The surface this binder covers is made mostly of loops, with a few helical residues, and mixes aromatic and aliphatic side chains with charged ones. It belongs to the probable 3-mercaptopyruvate sulfurtransferase (tum1) of Schizosaccharomyces pombe.

Target sequence: MFSVGKKISFILPIKGVLQKLKDNAQKTVLLDATWYLPTDTKNGKKEYLESRLPGAQYFDIDEAKDHKNPLPHMLPPADEFASYVGKLGIDRNTNVIIYDRKGFFSSPRVFWTFKVFGHEHVFLFPNAFNAWKTEGLELETGEPRTPKPVVYEGAKLNKDLVASFDDIVKVIESPDAAGVHIVDARAHERFLGNVPESRPGLASGHIPTSINIPFTETTAAGITAPKPEEDLEKVFSSHGLTDKSVPIITSCGSGVTASVLFAALKECGFKDVRVYDESWSGYGKRANEDSSLLATGP

Starting minibinder, 80 residues: DKYVRIRISGVDPELLRKFAEEVQRIAEKYGVKVEIYVDGDTIEITLRGLSEDTAEWLILELRFLAYEMGIKVEVEFRKE

The two are predicted to dock like this:
Amino acid sequence: MFSVGKKISFILPIKGVLQKLKDNAQKTVLLDATWYLPTDTKNGKKEYLESRLPGAQYFDIDEAKDHKNPLPHMLPPADEFASYVGKLGIDRNTNVIIYDRKGFFSSPRVFWTFKVFGHEHVFLFPNAFNAWKTEGLELETGEPRTPKPVVYEGAKLNKDLVASFDDIVKVIESPDAAGVHIVDARAHERFLGNVPESRPGLASGHIPTSINIPFTETTAAGITAPKPEEDLEKVFSSHGLTDKSVPIITSCGSGVTASVLFAALKECGFKDVRVYDESWSGYGKRANEDSSLLATGP
Amino acid sequence: DKYVRIRISGVDPELLRKFAEEVQRIAEKYGVKVEIYVDGDTIEITLRGLSEDTAEWLILELRFLAYEMGIKVEVEFRKE
């Protein structure tokens, strides 16, 4: 079901993906953004090297980051982003279609990264491997294709898509006047402060005034795809998110699952959505040192 | 019948209890049956009544939870 007046969705079904791949007027690059926790026995790069969607390039979230920042997965500098994606054959006019093997887990983080640096032709392909096989299409195996490097021009951080710690502080110091919703994608027990954080020096709890929507509430069949738009609207409205003009800042542990909420909110037409890139990894340290930054419980 | 089994050992009992509570909450969300067996400092959690797709994503979510709580887990998926 389509909403009247809505722009074309950035979440593409297999037919939309195939249409863009057939279009000779504009180059399309598939990105495999598969990422697993360090404790997982699987490794996204190794799986990519064994098989991938035909012609897909690998986007490594752990490589394309700010290497000078000790926090995990922080956005790279704009020039380093440009250099990285240019080596993958992506210029500013390239259609970028992003998938991950689990469906809808790490690919929204890469989608958000492209949007942050001003790349407008970026799309998500959830449940990609199942959709590909159901269509009767074969995977590519053997040595991955080597893209011809290009120059990526005009990468510039869009502050309207990224929230800073100072932005968070402004919200919690004047919550009624700010009119901003902070949405936490973490597991409910972490939000409540009922479990200790695994990393040393992080407080247990959440950002004051924030609401908890564990990212899995926005996904279907586990985390293989986002829920249909009308079900997403029910999820968000059940948490008091009904006015699509109200600014929203998403947060999580390190910015990956906050980007799942970012994509789901944008699909529902929320106009002003930012990701707090530091998330709990940065904030929890400050909250451990300053209890005025910490809330616990419902 | 399909099941996911999680084995955890050598972890603080309070932390294990909180992990099990979160696993229970996640299982209730998906309608999955939970069996918990404790032997000394080892916990074995078995999740039943799930499809292969649900199992795969449950494993990822549980590994994410364990990672964030600093718990080392062994996870297996099996068909009976």
């Amino acid at each position: 079901m389509f909403s009247v007046g809505k722009k074309i969705s950035f979440i593409l079904p297999i037919k939309g993906v195939l249409q863009k791949l057939k279009d000779n007027a504009q180059k399309t690059v598939l990105l495999d953004a598969t990422w697993y926790l360090p404790t997982d026995t699987k490794n996204g790069k190794k799986e990519y090297l064994e098989s991938r969607l035909p012609g897909a390039q690998y986007f490594d979230i752990d490589e394309a980051k700010d290497h000078k920042n000790p926090l995990p997965h922080m956005l790279p500098p704009a020039d380093e982003f440009a250099s990285y994606v240019g080596k993958l054959g992506i210029d500013r006019n390239t259609n970028v279609i992003i998938y991950d093997r689990k469906g809808f887990f790490s690919s929204p983080r890469v989608f958000w990264t492209f949007k942050v640096f001003g790349h407008e032709h970026v799309f998500l392909f959830p449940n990609a491997f199942n959709a590909w096989k159901t269509e009767g299409l074969e995977l590519e195996t053997g040595e991955p294709r080597t893209p011809k490097p290009v120059v990526y021009e005009g990468a510039k951080l869009n502050k309207d898509l990224v929230a800073s710690f100072d932005d968070i502080v402004k919200v919690i110091e004047s919550p009624d006047a700010a009119g901003v919703h902070i949405v936490d994608a973490r597991a409910h027990e972490r939000f409540l402060g009922n479990v200790p954080e695994s990393r040393p020096g992080l407080a247990s709890g959440h950002i004051p005034t924030s609401i908890n929507i564990p990212f899995t509430e926005t996904t279907a069949a586990g985390i293989t795809a986002p829920k249909p738009e009308e079900d997403l609207e029910k999820v968000f409205s059940s948490h008091g998110l009904t006015d699509k003009s109200v600014p929203i800042i998403t947060s999580c542990g390190s910015g990956v699952t906050a980007s799942v909420l970012f994509a789901a909110l944008k699909e529902c037409g929320f106009k002003d959505v930012r990701v707090y890139d530091e998330s709990w990894s940065g904030y929890g340290k400050r909250a451990n040192e300053d209890s005025s930054l910490l809330a616990t419980g419902p | 019948d399909k099941y996911v089994r999680i084995r955890i050992s050598g972890v603080d009992p309070e932390l294990l209890r909180k992990f099990a509570e979160e696993v229970q909450r996640i299982a209730e969300k998906y309608g999955v049956k939970v069996e918990i067996y404790v032997d000394g400092d080892t916990i074995e959690i078995t999740l039943r009544g799930l499809s292969e797709d649900t199992a795969e994503w449950l494993i990822l979510e549980l590994r994410f939870l364990a990672y964030e709580m600093g718990i080392k887990v062994e996870v297996e998926f099996r068909k009976e």

Nothing here is measured: structures and outcomes alike are computed predictions. Each trial mutates the best binder so far, called the parent. The starting design has no reliable placement on the target.

Trial 1. Were the binder to carry E22Q in helix 1, with D53E and M69L in helix 2, how would it fare against the parent?

Result: Likely on par, and equally poor. Neither design settles convincingly on the target, so no contacts can be compared. The parent stays.

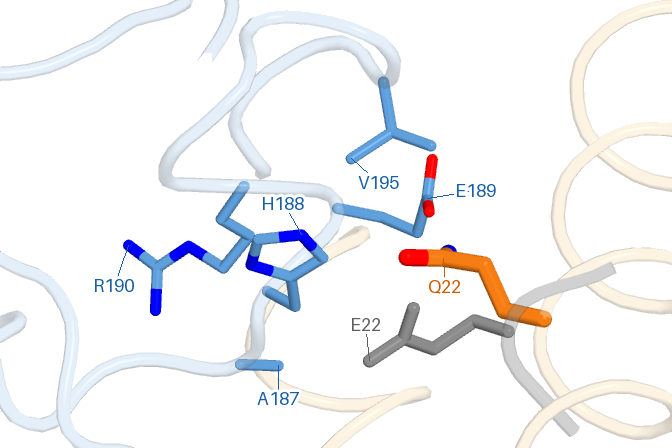
E22Q near target E189, R190 and V195, with the old side chain gray, the new one orange and target residues blue. Each close-up shows one of several predicted models, with close polar atoms joined by dashes; the discussion ignores those that don't recur across predictions.

Trial 2. What's the verdict on L60F and M69L, both in helix 2?

Result: Favourable: predicted binding improves. The binder now has a defined placement, with F60 against target Y36, K102, F105 and I223, and L69 against target V195. A phenyl ring plausibly suits that partly aromatic patch, though neither mutation is tested alone. Both are carried forward.

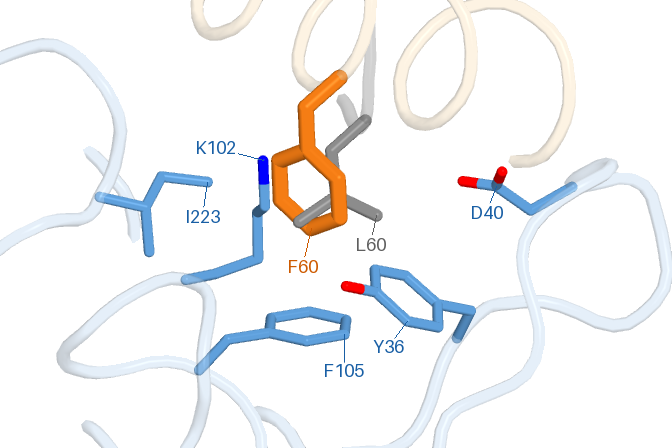
L60F with target Y36, K102, F105 and I223.

Trial 3. Would a variant with Q24I in helix 1 and F64W in helix 2 outcompete the parent?

Result: Plausibly not; they look evenly matched. In the parent, Q24 makes no lasting contact, while F64 rests on target L37, F105, F215 and T257. The variant's placement is uncertain, so the larger ring's fit cannot be judged. Neither mutation is kept.

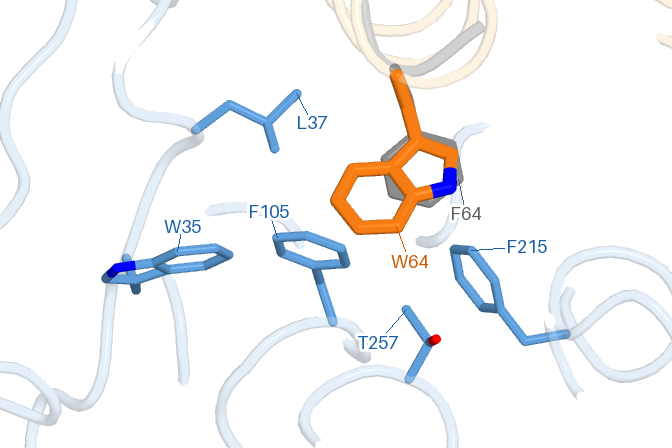
F64W with target L37, F105, F215 and T257.

Trial 4. Does Y30S in helix 1, with W57V, R63Y and E68L in helix 2, improve, impair or maintain binding?

Result: It is predicted to impair binding, and the placement becomes unreliable. The parent's Y30 touches target A221 and hydrogen-bonds to the target G222 backbone, W57 covers target G222 and T224, and R63 only grazes the surface. Binder E68 forms a salt bridge with target R190 and a hydrogen bond to the target A187 backbone. Losing two rings and that carboxylate probably removes useful contacts, so far as a combined change can show. The parent stays.

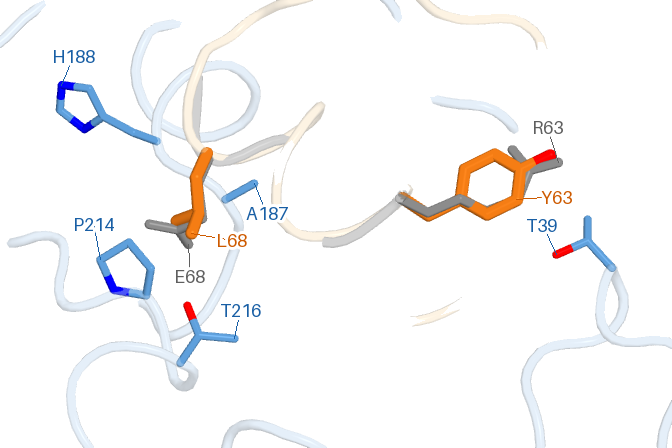
E68L and R63Y near target T39, A187 and T216, with the old binder overlaid on the new placement.

Trial 5. With K18Y and E22L in helix 1, plus F60L, how would the binder fare?

Result: Likely worse than the parent, with no dependable placement. The mutations remove E22's like-charge encounter with target E189, but also K18's salt bridge to it and the F60 ring. Those losses may outweigh any relief, and the set is dropped.

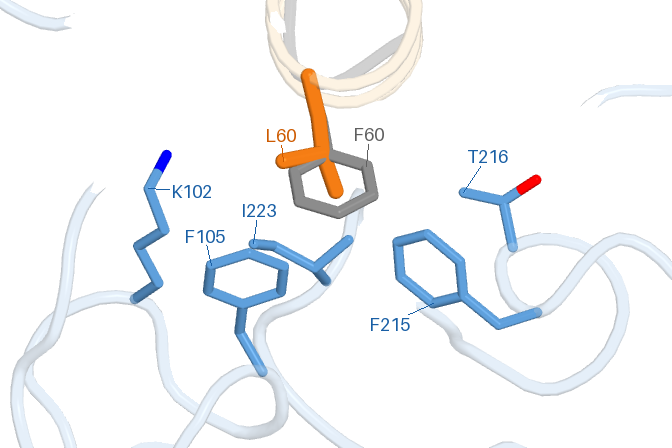
F60L near target K102, F105 and I223, with the old binder overlaid on the new placement.

Trial 6. What's the verdict on E22R, Q24I and F64W?

Result: Unfavourable, with weaker predicted binding. Only E22R separates this from trial 3, which points to arginine as the cost. A positive charge near target E189 looks attractive on paper, and with the placement uncertain, contacts cannot explain the decline. The parent stays.

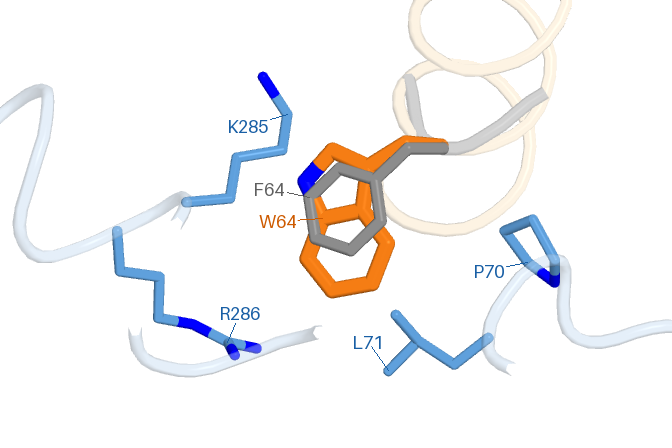
F64W near target P70, L71, K285 and R286, with the old binder overlaid on the new placement.

Trial 7. Would K18R, Q24I and K29R in helix 1, with E61Y and F64W in helix 2, outcompete the parent?

Result: Yes, by a large predicted margin. Where E61 only brushes target G222 and I223, Y61 lies against target T216. W64 keeps target L37 and F215 while trading F105 and T257 for A187 and T216. R18 retains the salt bridge to target E189 and adds packing, position 29 loses its contact with target A221, and I24 has no lasting partner.

Since Q24I and F64W bring no gain in trial 3, the two rings may work together around target T216, though no variant isolates this. All five mutations are carried forward.

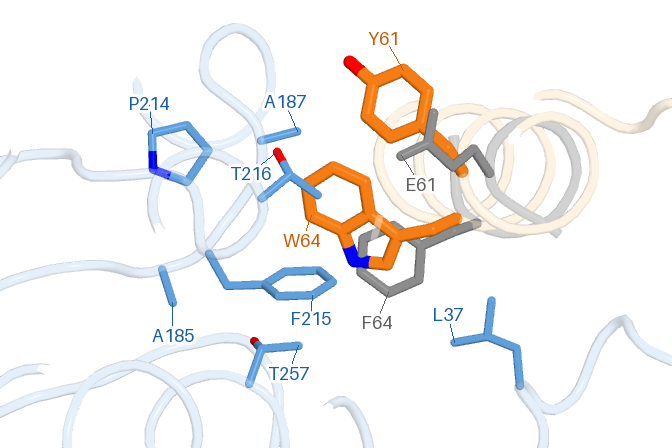
F64W and E61Y with target L37, A187, F215 and T216.

Trial 8. Do R18N and W57M improve, impair or maintain binding?

Result: They are expected to impair it. Short, neutral N18 loses the salt bridge and scarcely reaches target E189. M57 gives up target A221, keeps G222 and adds K102, I223 and T224. Elsewhere, binder Y30 and E56 gain polar contacts, but F60 leaves target K102 and I223. The lost charge pair and reduced packing may both matter. Neither mutation is kept.

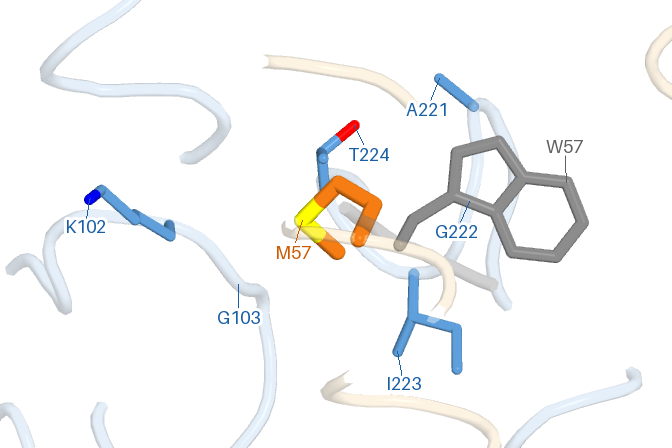
W57M with target K102, A221, G222, I223 and T224.

Trial 9. Were helix 1 to carry R18K, E22L and R29K, how would the binder fare?

Result: Likely worse than the parent. K18 preserves the salt bridge to target E189, positions 22 and 29 make no lasting contact before or after, and W57 gains target I223. These contacts do not account for the decline. The parent stays.

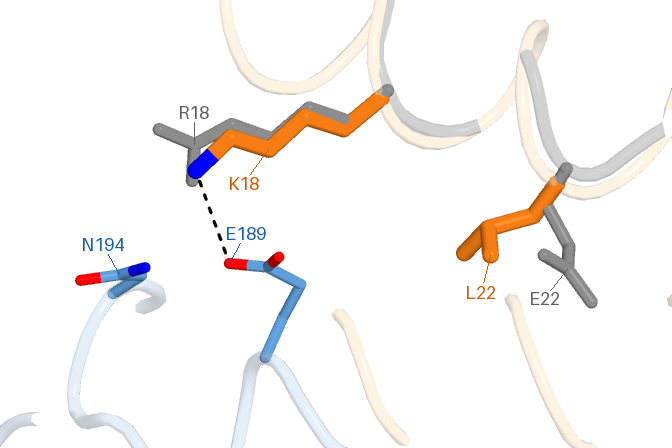
R18K and E22L with target E189 and N194.

Trial 10. What's the verdict on F60H, R63L, E68K and L69V, all in helix 2?

Result: Strongly unfavourable, with far weaker predicted binding and no reliable placement. Histidine is more polar than the F60 ring that meets target F105 and I223, and K68 reverses the charge paired with target R190. Valine shortens the side chain touching target E189 and V195, while R63 has only glancing contacts to lose. Any of these could contribute, and all are dropped.

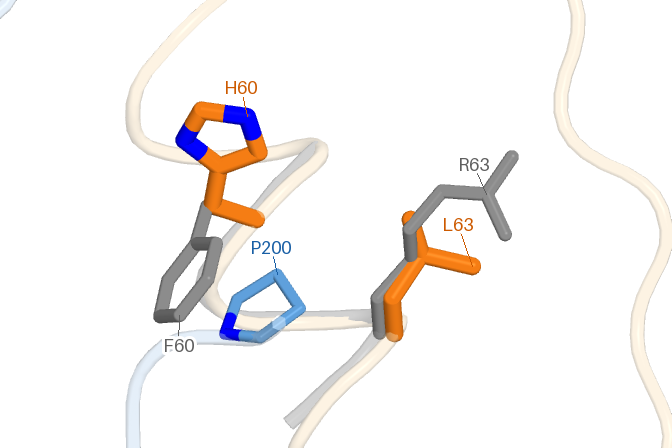
F60H and R63L near target P200, with the old binder overlaid on the new placement.

Trial 11. Would R18K and R29L, with V32I in a loop and V75I in strand 4, outcompete the parent?

Result: Yes, plausibly they would. K18 pairs with target E189 as arginine does, and binder L15 gains contact with that glutamate. Positions 29, 32 and 75 have no consistent target partner before or after, so the benefit may arise within the binder's own fold. All four are carried forward.

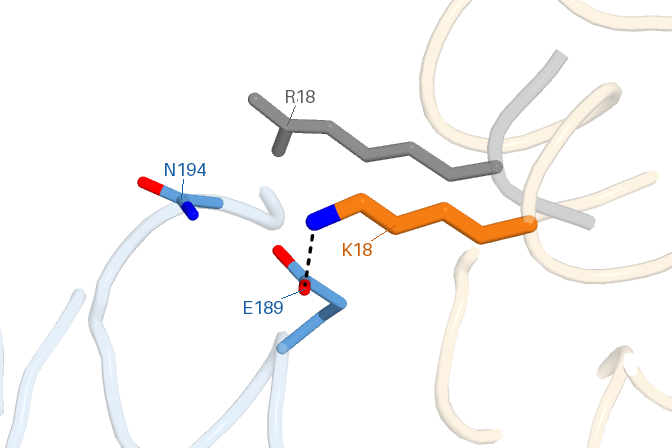
R18K with target E189 and N194.

Trial 12. Do D39E in strand 2, G40N in a loop and L69M improve, impair or maintain binding?

Result: They are predicted to maintain it. Positions 39 and 40 stay off the interface, and L69's packing on target E189 gives way to light contact with E189 and V195. New salt bridges from binder E56 to target K42 and K102 bring no net gain. The parent stays.

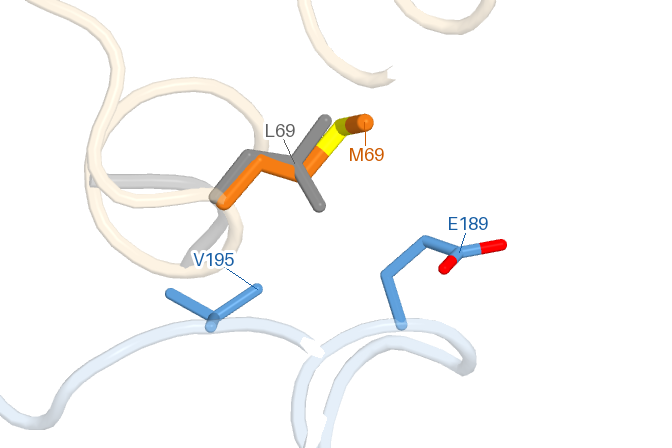
L69M with target E189 and V195.

Trial 13. Were the binder to carry W64Y alone, how would it fare?

Result: Likely on par with the parent. Tyrosine keeps target L37, F215 and T216, loses A187 and adds F105 and I223. This largely hydrophobic patch seems to accept either ring. W64 stays.

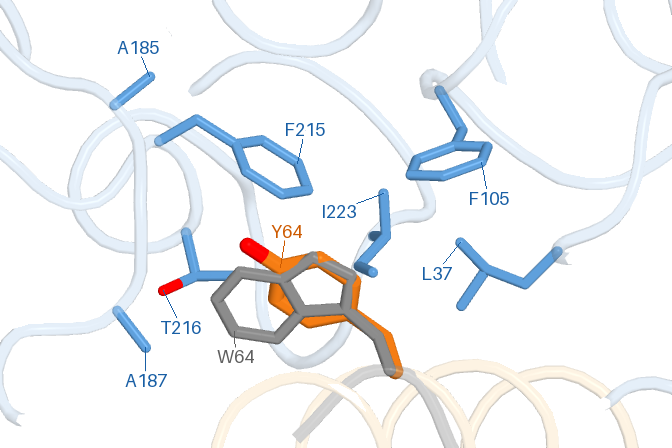
W64Y with target L37, F105, F215, T216 and I223.

Trial 14. What's the verdict on the loop mutation V11M?

Result: Neutral. Predicted binding is about the same. Neither side chain holds a target contact, which probably explains the indifference. V11 stays.

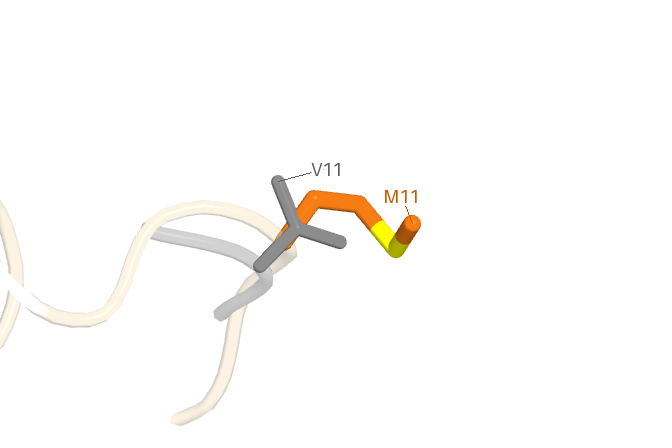
V11M, with no target residue close enough to draw.

Trial 15. Would G40N with D53Y outcompete the parent?

Result: Plausibly not; they look evenly matched. D53 only grazes target N130, whereas Y53 rests against it and hydrogen-bonds to target N127. Position 40 remains unengaged. Extra contacts need not make a better design, and the parent stays.

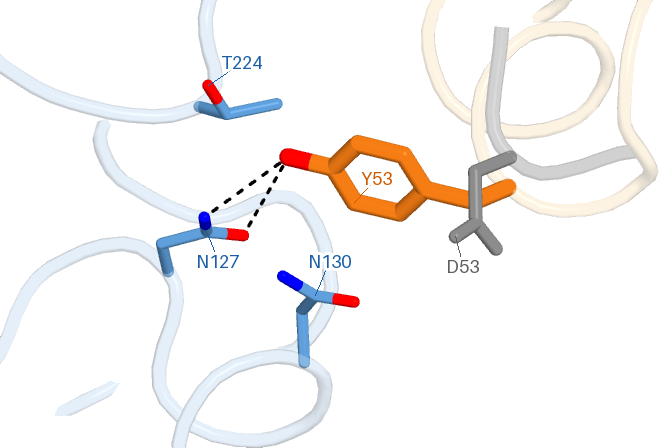
D53Y with target N127, N130 and T224.

The best design comes from trial 11. It carries Q24I, K29L, V32I, L60F, E61Y, F64W, M69L and V75I, and is predicted to be far better than the start, with a confidently modelled interface.

Final sequence: DKYVRIRISGVDPELLRKFAEEVIRIAELYGIKVEIYVDGDTIEITLRGLSEDTAEWLIFYLRWLAYELGIKVEIEFRKE

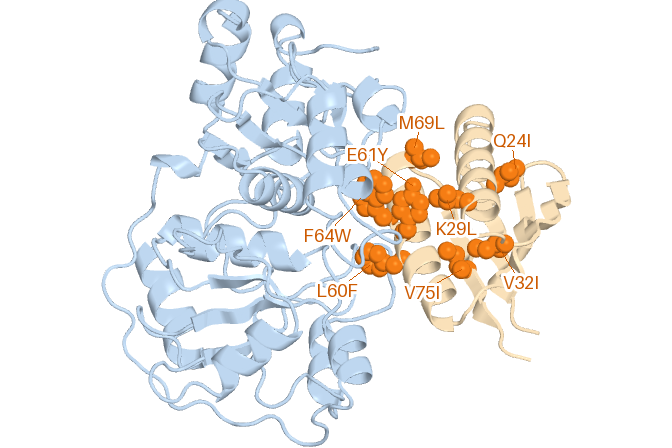
The final complex, with the target pale blue, the binder pale orange and side chains that differ from the start as orange spheres.

The predictions favour an aromatic face on binder helix 2. F60 meets target Y36, K102, F105 and I223, Y61 meets target T216, and tryptophan or tyrosine at 64 covers target L37, F215 and T216. Flanking them, W57 lies on target A221, G222 and T224, and Y67, never varied, on target L37, P38 and T39.

They also favour two charge pairs: lysine or arginine at 18 for target E189, with binder L15 and L69 packed alongside, and glutamate at 68 for target R190 and the A187 backbone. The changes to avoid, each seen only in combination, are removing those charges, shrinking the side chains at 30, 57 or 60, and placing arginine or leucine at 22.